Q: The target is human SH3 domain-binding glutamic acid-rich-like protein 3.

Target sequence: SGLRVYSTSVTGSREIKSQQSEVTRILDGKRIQYQLVDISQDNALRDEMRALAGNPKATPPQIVNGDQYCGDYELFVEAVEQNTLQEFLKLA

Starting antibody Fv, numbered sequentially along each chain: VH: EVQLVQSGAEVKKPGASVKVSCKASGYTFTYYRYHWVRQAPGQGLEWIGGIAPKVGHTKYRRKFQGRVTMTADTSTSTVYMELSSLRSEDTAVYYCTRFEKSPDIYALDYWGQGTLVTVSS VL: DVQVTQSPSSLSASVGDRVTITCRSSQSLSGLLGYSKLSWYLHKPGKAPQLLIYGASSRASGVPDRFSGSGSGTDFTLTISSLQPEDFATYYCLQQYLLRFTFGQGTKVEIK

Here is the predicted structure of the unmutated complex.
């Protein structure tokens, strides 16, 4: 219920665009509900993402559930490949 | 100053285990992933596995699955690699290294000095 | 999984020579299709490996400009434009796919 994906609608990075699209495509395809948070709307959202990730250099996509940090793109895809996505997303 | 300092050389008998430590300093430990790489005599570099201390995630090369355990202690900024059921072919220099994920980098930018593990009867 | 092959396995060269080492991946590589995450390392006996090139073509801090990298997709090249005495070493490419790393087998550069 508290699952959020931090993203940006404004970026020059092909890597960021591609990674965040794959995350949302997979979540949509698995019918997992989440809130998409666009950090380009407000610097406070970017700061929130970075605080939750514990990394002032963090970039989208970042996945959190409530106040718990789940991981970045690479950890998300790893969880998909290992069939441990429910555990990664901290879904009961 | 970024440093990765490893524990000293080990001599082990076949069937034993070894645990090598790697202490990070000069930066925030939990911002990075850490990997272990070894080089046996006359051989090239071989990736063993890695750990993300922030989330506790580990990934091991299939060859080592079941024999290797990687752990991290955030209070001491230290990562560990334990390799069990040692064989003579495990004789190698073991390196820890830091993975930099910044958008344009994606590389192993800093390395420990290496730890020689010798397995002999 | 991905296989990474370096060519040549070894070479002999003189100081001042231009040296080219290639690295080929068996599959198109990166975290997403079409992107390459490749780096090059120098390794001397008794010393830790040293990062030379990241992102296929960018020199790491402190690396002399005689070292250059190029390539994309499945084929990558490290070039040393004018070999120096300190460049005699073994060179490795490293390919990353997600959280997995594959080193090439190495290229030993020796004094002729």
């Amino acid at each position: 219920s508290g699952l959020r994906v931090y993203s940006t609608s404004v970026t020059g990075s092909r890597e960021i665009k591609s990674q965040q699209s794959e995350v949302t495509r997979i979540l949509d395809g698995k019918r997992i509900q989440y809130q998409l948070v666009d950090i380009s709307q407000d610097n406070a959202l970017r700061d929130e993402m970075r605080a939750l990730a514990g990394n002032p250099k963090a970039t989208p996509p970042q996945i959190v559930n409530g106040d718990q940090y789940c991981g970045d793109y690479e950890l998300f895809v790893e969880a998909v490949e290992q069939n441990t996505l429910q555990e990664f997303l901290k879904l009961a | 100053e970024v440093q990765l300092v490893q524990s000293g050389a080990e001599v082990k008998k076949p069937g034993a285990s070894v645990k090598v430590s790697c202490k990070a300093s000069g930066y925030t430990f939990t911002y990075y992933r850490y990997h272990w790489v070894r080089q046996a005599p006359g051989q090239g570099l071989e990736w063993i596995g890695g750990i993300a201390p922030k989330v506790g995630h580990t990934k091991y090369r299939r060859k080592f699955q079941g024999r290797v355990t990687m752990t991290a202690d955030t209070s001491t900024s230290t990562v560990y690699m334990e390799l069990s059921s040692l064989r003579s072919e495990d004789t190698a220099v073991y390196y820890c290294t830091r993975f930099e994920k910044s958008p344009d980098i994606y590389a192993l930018d800093y390395w420990g000095q290496g730890t020689l593990v010798t397995v002999s009867s | 999984d991905v296989q990474v092959t370096q060519s040549p396995s070894s070479l002999s060269a003189s100081v001042g020579d231009r040296v080219t080492i290639t690295c080929r991946s068996s599959q198109s590589l990166s975290g997403l299709l079409g992107y390459s995450k490749l780096s090059w390392y120098l390794h001397k006996p008794g010393k830790a490996p040293q990062l030379l090139i990241y992102g296929a073509s960018s020199r790491a801090s402190g690396v002399p400009d005689r070292f250059s990298g190029s390539g994309s997709g499945t084929d990558f090249t490290l070039t040393i434009s004018s070999l120096q005495p300190e460049d005699f070493a073994t060179y490795y490419c490293l390919q990353q796919y997600l959280l997995r790393f594959t080193f090439g087998q190495g290229t030993k550069v020796e004094i002729k």

All structures and binding effects here come from a model, and none is an experimental measurement.

What happens with tryptophan in place of H:Tyr31 on the heavy chain and isoleucine in place of L:Leu98 on the light chain?

A: Predicted binding is stronger, and this mutant becomes the running best. H:Trp31 keeps the tyrosine's contacts with target Asn55 and Pro56 and adds a hydrogen bond to the target backbone at Gly54, for which its ring NH is a natural donor. L:Ile98 still meets target Val77 and also reaches Glu74. Either replacement could account for the gain.

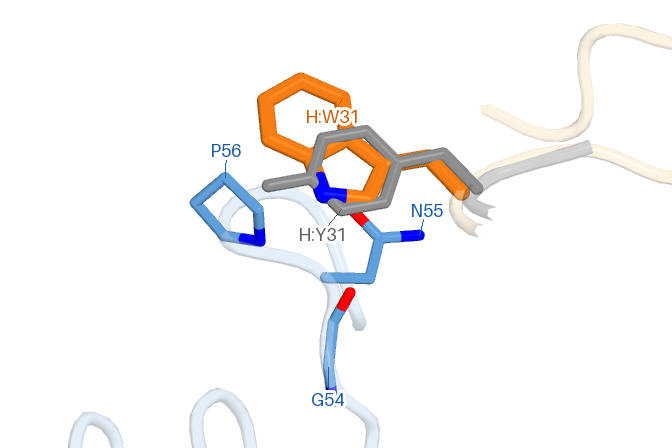
Tryptophan in place of H:Tyr31 near target Gly54, Asn55 and Pro56, with the old side chain gray, the new one orange and target residues blue. In every panel, a dashed line is a polar contact in that particular model; a bond that most other predictions lack is treated as absent in the text.

Q: What about serine in place of H:Trp31, aspartate in place of H:Glu100 and asparagine in place of L:Lys37?

A: The predicted loss is large, and the model cannot place the antibody reliably. Serine lacks the ring that lies against the target's Asn55 and Pro56, and asparagine lacks the charge that pairs L:Lys37 with target Glu15. H:Glu100 only grazes target Lys57 even before shortening. Any of these may contribute.

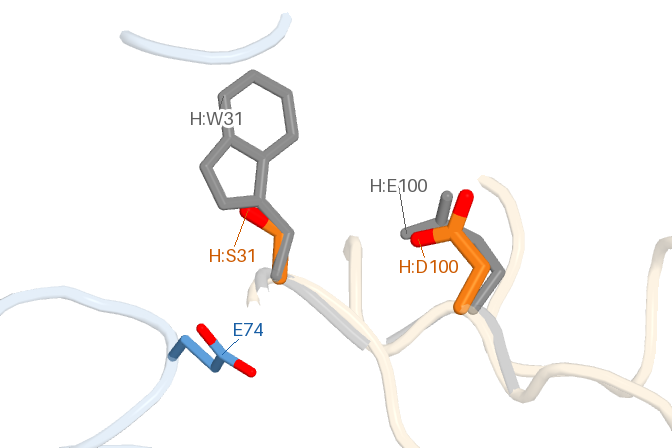
Serine in place of H:Trp31 and aspartate in place of H:Glu100, with target Glu74 and the old binder overlaid on the new pose.

Q: And glutamine in place of H:Lys54?

A: Predicted affinity is about the same, so the running best stands. Glutamine keeps the contact with target Tyr69 and hydrogen-bonds to the backbone of target Ala53. The light chain gains contacts too, but H:Trp31 loses its bond to target Gly54, so the changes may offset one another.

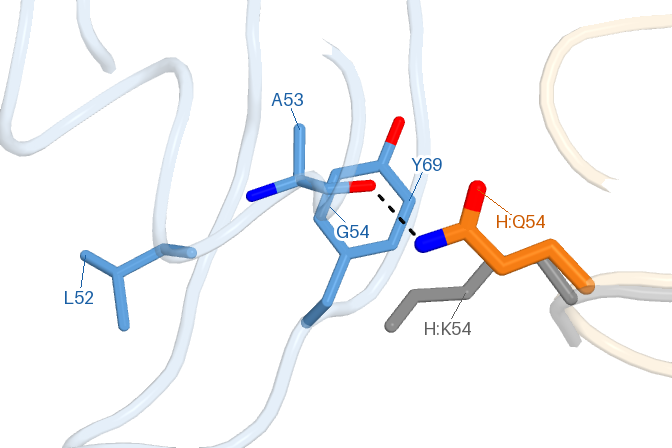
Glutamine in place of H:Lys54, beside target Ala53, Gly54 and Tyr69.

Q: How does asparagine in place of H:Pro103 fare alongside tyrosine in place of H:Asp104?

A: The modelled interaction hardly changes, and neither is kept. The proline's contact with target Thr59 disappears, while the tyrosine touches and hydrogen-bonds to target Ser13, where the aspartate only brushes Glu15. This looks like an even trade.

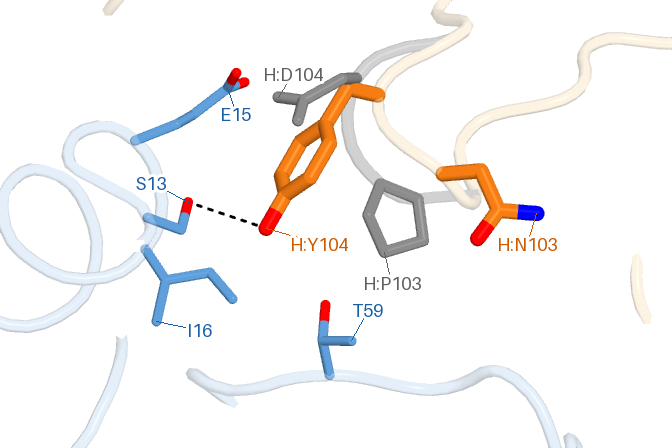
Asparagine in place of H:Pro103 and tyrosine in place of H:Asp104, with target Ser13, Glu15 and Thr59.

Q: What does histidine in place of H:Tyr106 do?

A: It leaves predicted binding roughly level, and tyrosine stays. The tyrosine only skims target Gln19 and Glu74, whereas histidine rests against target Glu15 and hydrogen-bonds to it. Nearby, H:Pro103 shifts from target Thr59 to Ile16, suggesting that the loop resettles without a better overall fit.

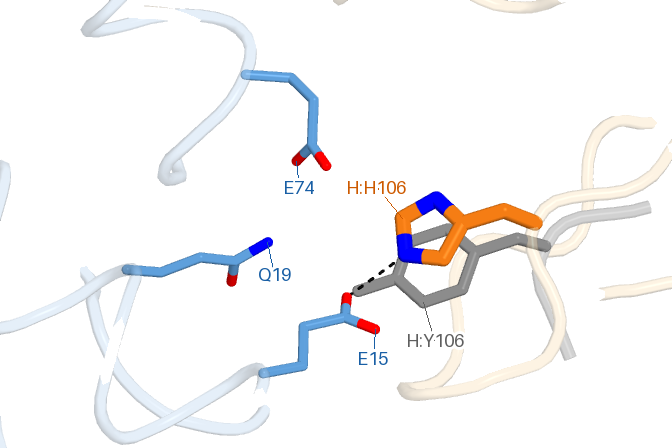
Histidine in place of H:Tyr106, among target Glu15, Gln19 and Glu74.

Q: Suppose the mutant has methionine in place of H:Trp31, valine in place of H:Lys54 and glutamate in place of H:Ser102?

A: By the model it is about as likely to bind as the running best, which stays. Methionine lies along target Asn55, Pro56 and Lys57 without the tryptophan's hydrogen bond, and the short valine scarcely reaches target Tyr69. Glutamate makes hydrogen bonds to target Lys57 and Thr59 that the serine lacks, which may compensate.

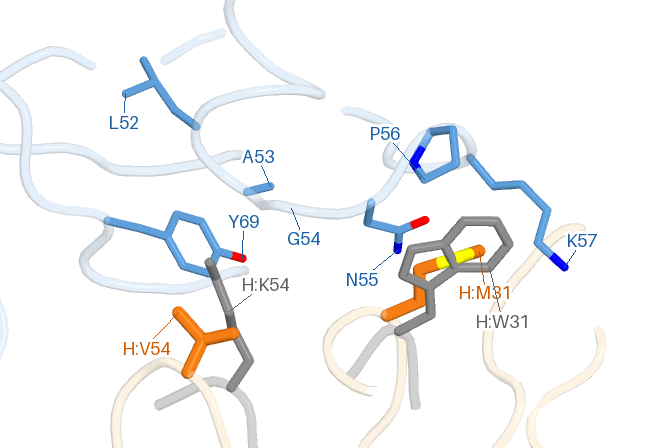
Methionine in place of H:Trp31 and valine in place of H:Lys54, with target Leu52 through Lys57 and Tyr69.

Q: What comes of leucine in place of H:Lys54 with asparagine in place of H:Tyr106?

A: There is no clear predicted gain or loss, and the pair is dropped. Leucine touches target Gly54 instead of Tyr69, and asparagine trades the tyrosine's faint contacts for a hydrogen bond to target Glu15. Salt bridges from H:Lys101 to target Asp72 and from L:Lys37 to target Glu15 vanish, perhaps balanced by new contacts from the heavy chain's third loop.

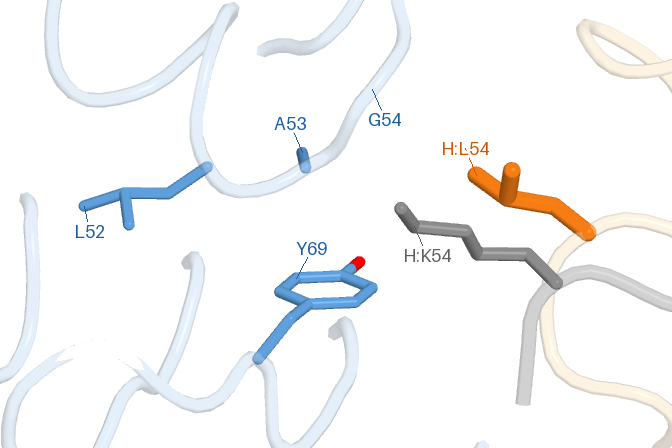
Leucine in place of H:Lys54, near target Ala53, Gly54 and Tyr69.

Q: How about tyrosine in place of H:Asp104, tryptophan in place of L:Ile98 and tyrosine in place of L:Arg100?

A: Predicted binding is far weaker, with no trustworthy structure for the complex. Tyrosine cannot reproduce the salt bridge from L:Arg100 to target Glu81, and tryptophan may be too bulky where isoleucine meets target Glu74 and Val77. H:Tyr104 is tolerated in an earlier mutant, so the light-chain replacements are the likelier causes.

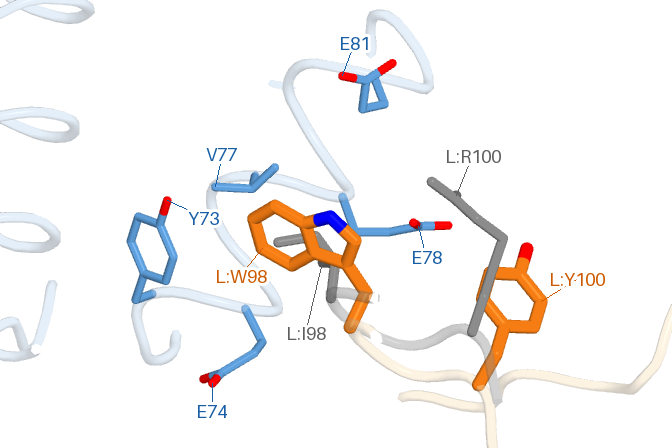
Tryptophan in place of L:Ile98 and tyrosine in place of L:Arg100, with target Glu74, Val77 and Glu81.

Q: What about phenylalanine in place of L:Leu32, asparagine in place of L:Ser58 and leucine in place of L:Ile98?

A: Predicted affinity is lower, so none is kept. Phenylalanine spreads over target Glu22, Arg25 and Ile26, where L:Leu32 hardly makes contact, and neither residue at L:58 engages the target steadily. L:Leu98 keeps target Val77 but gives up Glu74. That fits a preference for isoleucine, as in the first mutant, though neither comparison isolates it.

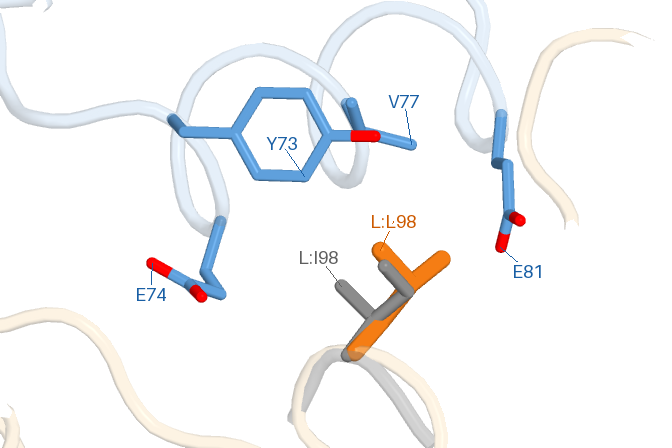
Leucine in place of L:Ile98, beside target Tyr73, Glu74, Val77 and Glu81.

Q: And tyrosine in place of L:Leu99?

A: This mutant is far less likely to bind, by the model, which finds no dependable arrangement for it. The leucine sits against target Glu74 and Glu78, one helical turn apart. With only one replacement, the loss belongs to this position, probably because a long, rigid ring does not fit there.

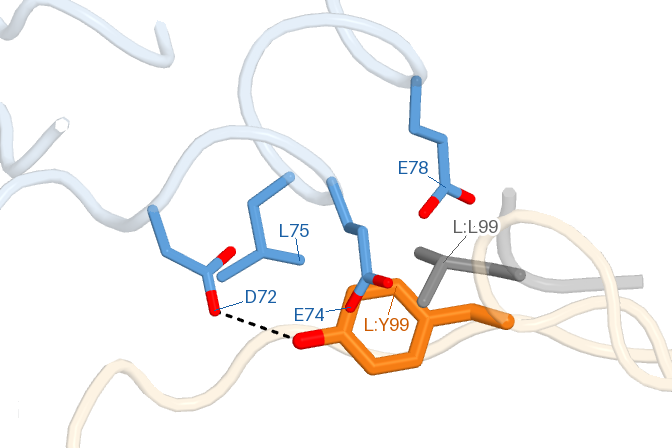
Tyrosine in place of L:Leu99, with target Asp72, Glu74, Leu75 and Glu78.

Q: What follows from glutamine in place of H:Lys54, glutamine in place of L:Leu32 and arginine in place of L:Leu33?

A: A slight predicted gain, and all three enter the running best. L:Leu33 has no stable contact, but arginine reaches target Val77 and forms salt bridges with Glu22 and Glu81, a sensible match for this acidic surface. L:Gln32 hydrogen-bonds to target Arg25, H:Gln54 again bonds to target Ala53, and L:Lys37 gains a salt bridge with target Glu74. Since H:Gln54 alone makes little difference, the light-chain pair or the combination probably matters.

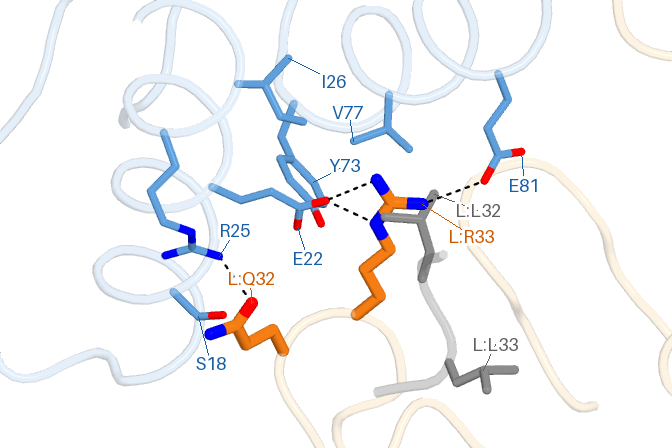
Arginine in place of L:Leu33 and glutamine in place of L:Leu32 near target Glu22, Arg25 and Glu81, with the old binder overlaid on the new pose.

Q: From there, what about valine in place of H:Trp31 and glutamine in place of H:Glu100?

A: The modelled interaction gets slightly weaker, and the running best stands. Valine touches only target Asn55, losing Pro56 and the bond to Gly54. H:Glu100 forms a salt bridge with target Lys57 in the running best, which neutral glutamine cannot keep, and H:Tyr32 also loses its bond to that lysine. Both replacements plausibly loosen the hold on this target loop.

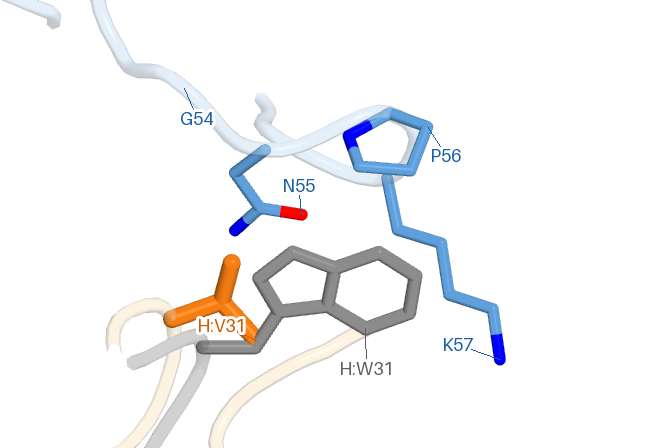
Valine in place of H:Trp31, beside target Gly54 through Lys57.

Q: How does the model treat glycine in place of H:Gln54 with phenylalanine in place of L:Arg33?

A: Predicted affinity barely moves, and neither is adopted. Glycine gives up target Ala53 and Tyr69. Phenylalanine loses the arginine's salt bridges but covers a patch including target Ile26, Val77 and Val80, so hydrophobic contact may stand in for charge pairing.

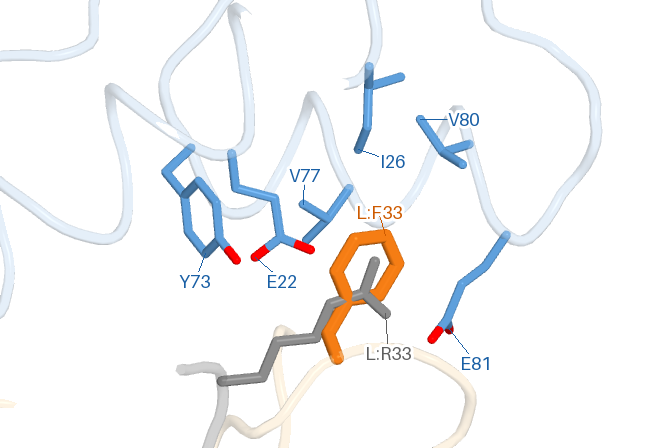
Phenylalanine in place of L:Arg33 near target Ile26, Val77 and Val80, with the old binder overlaid on the new pose.

Q: What happens with asparagine in place of H:His57, lysine in place of H:Tyr106 and asparagine in place of L:Leu99?

A: Predicted binding is much weaker, so all three are dropped. Their own contacts do not explain it: H:Asn57 still touches target Leu75, H:Lys106 forms salt bridges with target Glu15 and Glu74, and L:Asn99 leaves target Glu74 but hydrogen-bonds to Glu78. The cost may lie elsewhere, as H:Tyr32 and H:Glu100 lose their bonds to target Lys57, and H:Lys101 its salt bridge with target Asp72.

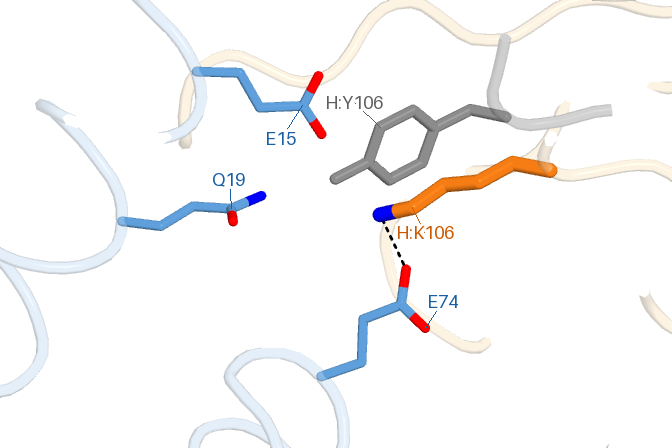
Lysine in place of H:Tyr106, among target Glu15, Gln19 and Glu74.

Q: And phenylalanine in place of L:Arg33 by itself?

A: Predicted binding is essentially unchanged, and arginine stays. The salt bridges to target Glu22 and Glu81 give way to contact with target Ser18 and a backbone hydrogen bond to Glu15. The ring lands differently in the two mutants that carry it, suggesting an adaptable loop with no single pocket to fill.

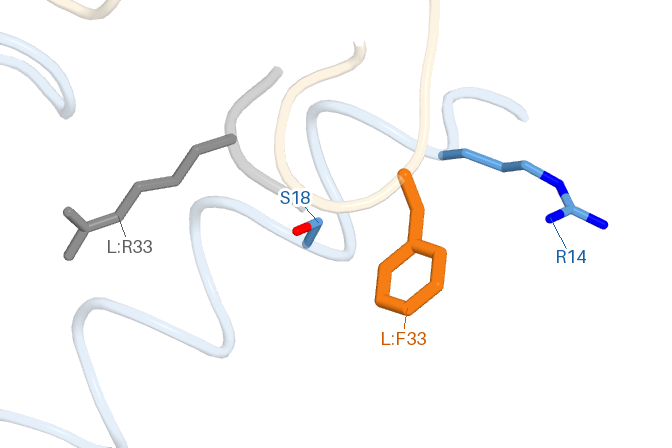
Phenylalanine in place of L:Arg33 near target Arg14 and Ser18, with the old binder overlaid on the new pose.

Q: What about asparagine in place of H:Pro103 by itself?

A: Predicted affinity is higher, making this the running best. The proline only brushes target Thr59, and asparagine has no lasting contact, but neighbouring H:Asp104 now hydrogen-bonds to target Ser13 and rests against Glu15. Removing proline's backbone constraint may let the loop settle. The earlier mutant with H:Asn103 shows no gain, but it lacks that aspartate and has a different background, so the benefit seems to depend on context.

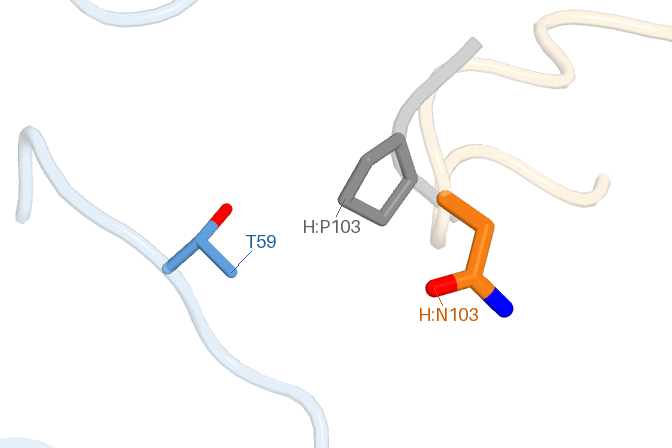
Asparagine in place of H:Pro103, with target Thr59.

Q: Which design is best overall?

A: The one carrying H:Trp31, H:Gln54, H:Asn103, L:Gln32, L:Arg33 and L:Ile98. Its predicted binding is far stronger than the starting antibody's, and the model is confident about its interface.

Final sequence: VH: EVQLVQSGAEVKKPGASVKVSCKASGYTFTWYRYHWVRQAPGQGLEWIGGIAPQVGHTKYRRKFQGRVTMTADTSTSTVYMELSSLRSEDTAVYYCTRFEKSNDIYALDYWGQGTLVTVSS VL: DVQVTQSPSSLSASVGDRVTITCRSSQSLSGQRGYSKLSWYLHKPGKAPQLLIYGASSRASGVPDRFSGSGSGTDFTLTISSLQPEDFATYYCLQQYILRFTFGQGTKVEIK

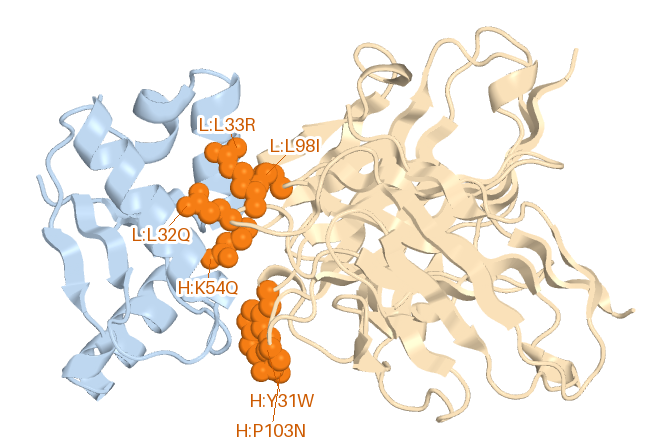
The whole final complex, with the target pale blue, the binder pale orange and side chains that differ from the start as orange spheres.

Q: What does this target want from a binder?

A: The predictions favor positive side chains facing its acidic surface: H:Lys101 at target Asp72 and Glu74, L:Lys37 at Glu74, H:Lys59 at Glu78, L:Arg100 at Glu81, and L:Arg33 at Glu22 and Glu81, though phenylalanine serves about as well at L:33. Among these charges, they favor medium-sized aliphatic residues, L:Ile98 and L:Leu99, against the target helix bearing Glu74, Val77 and Glu78.

At the target loop from Gly54 to Lys57, they favor a large side chain such as H:Trp31, with H:Glu100 and H:Tyr32 holding the lysine. Asparagine at H:103 is favored beside H:Asp104, apparently indirectly, while H:54 and H:106 accept several residues.

The predictions argue most directly against tyrosine at L:99. Less certainly, because the replacements come in groups, they disfavor small residues at H:31, tryptophan at L:98, and removing the charge from L:Lys37, L:Arg100 or H:Glu100. New contacts alone do not promise a predicted gain, especially when existing salt bridges are lost along the way.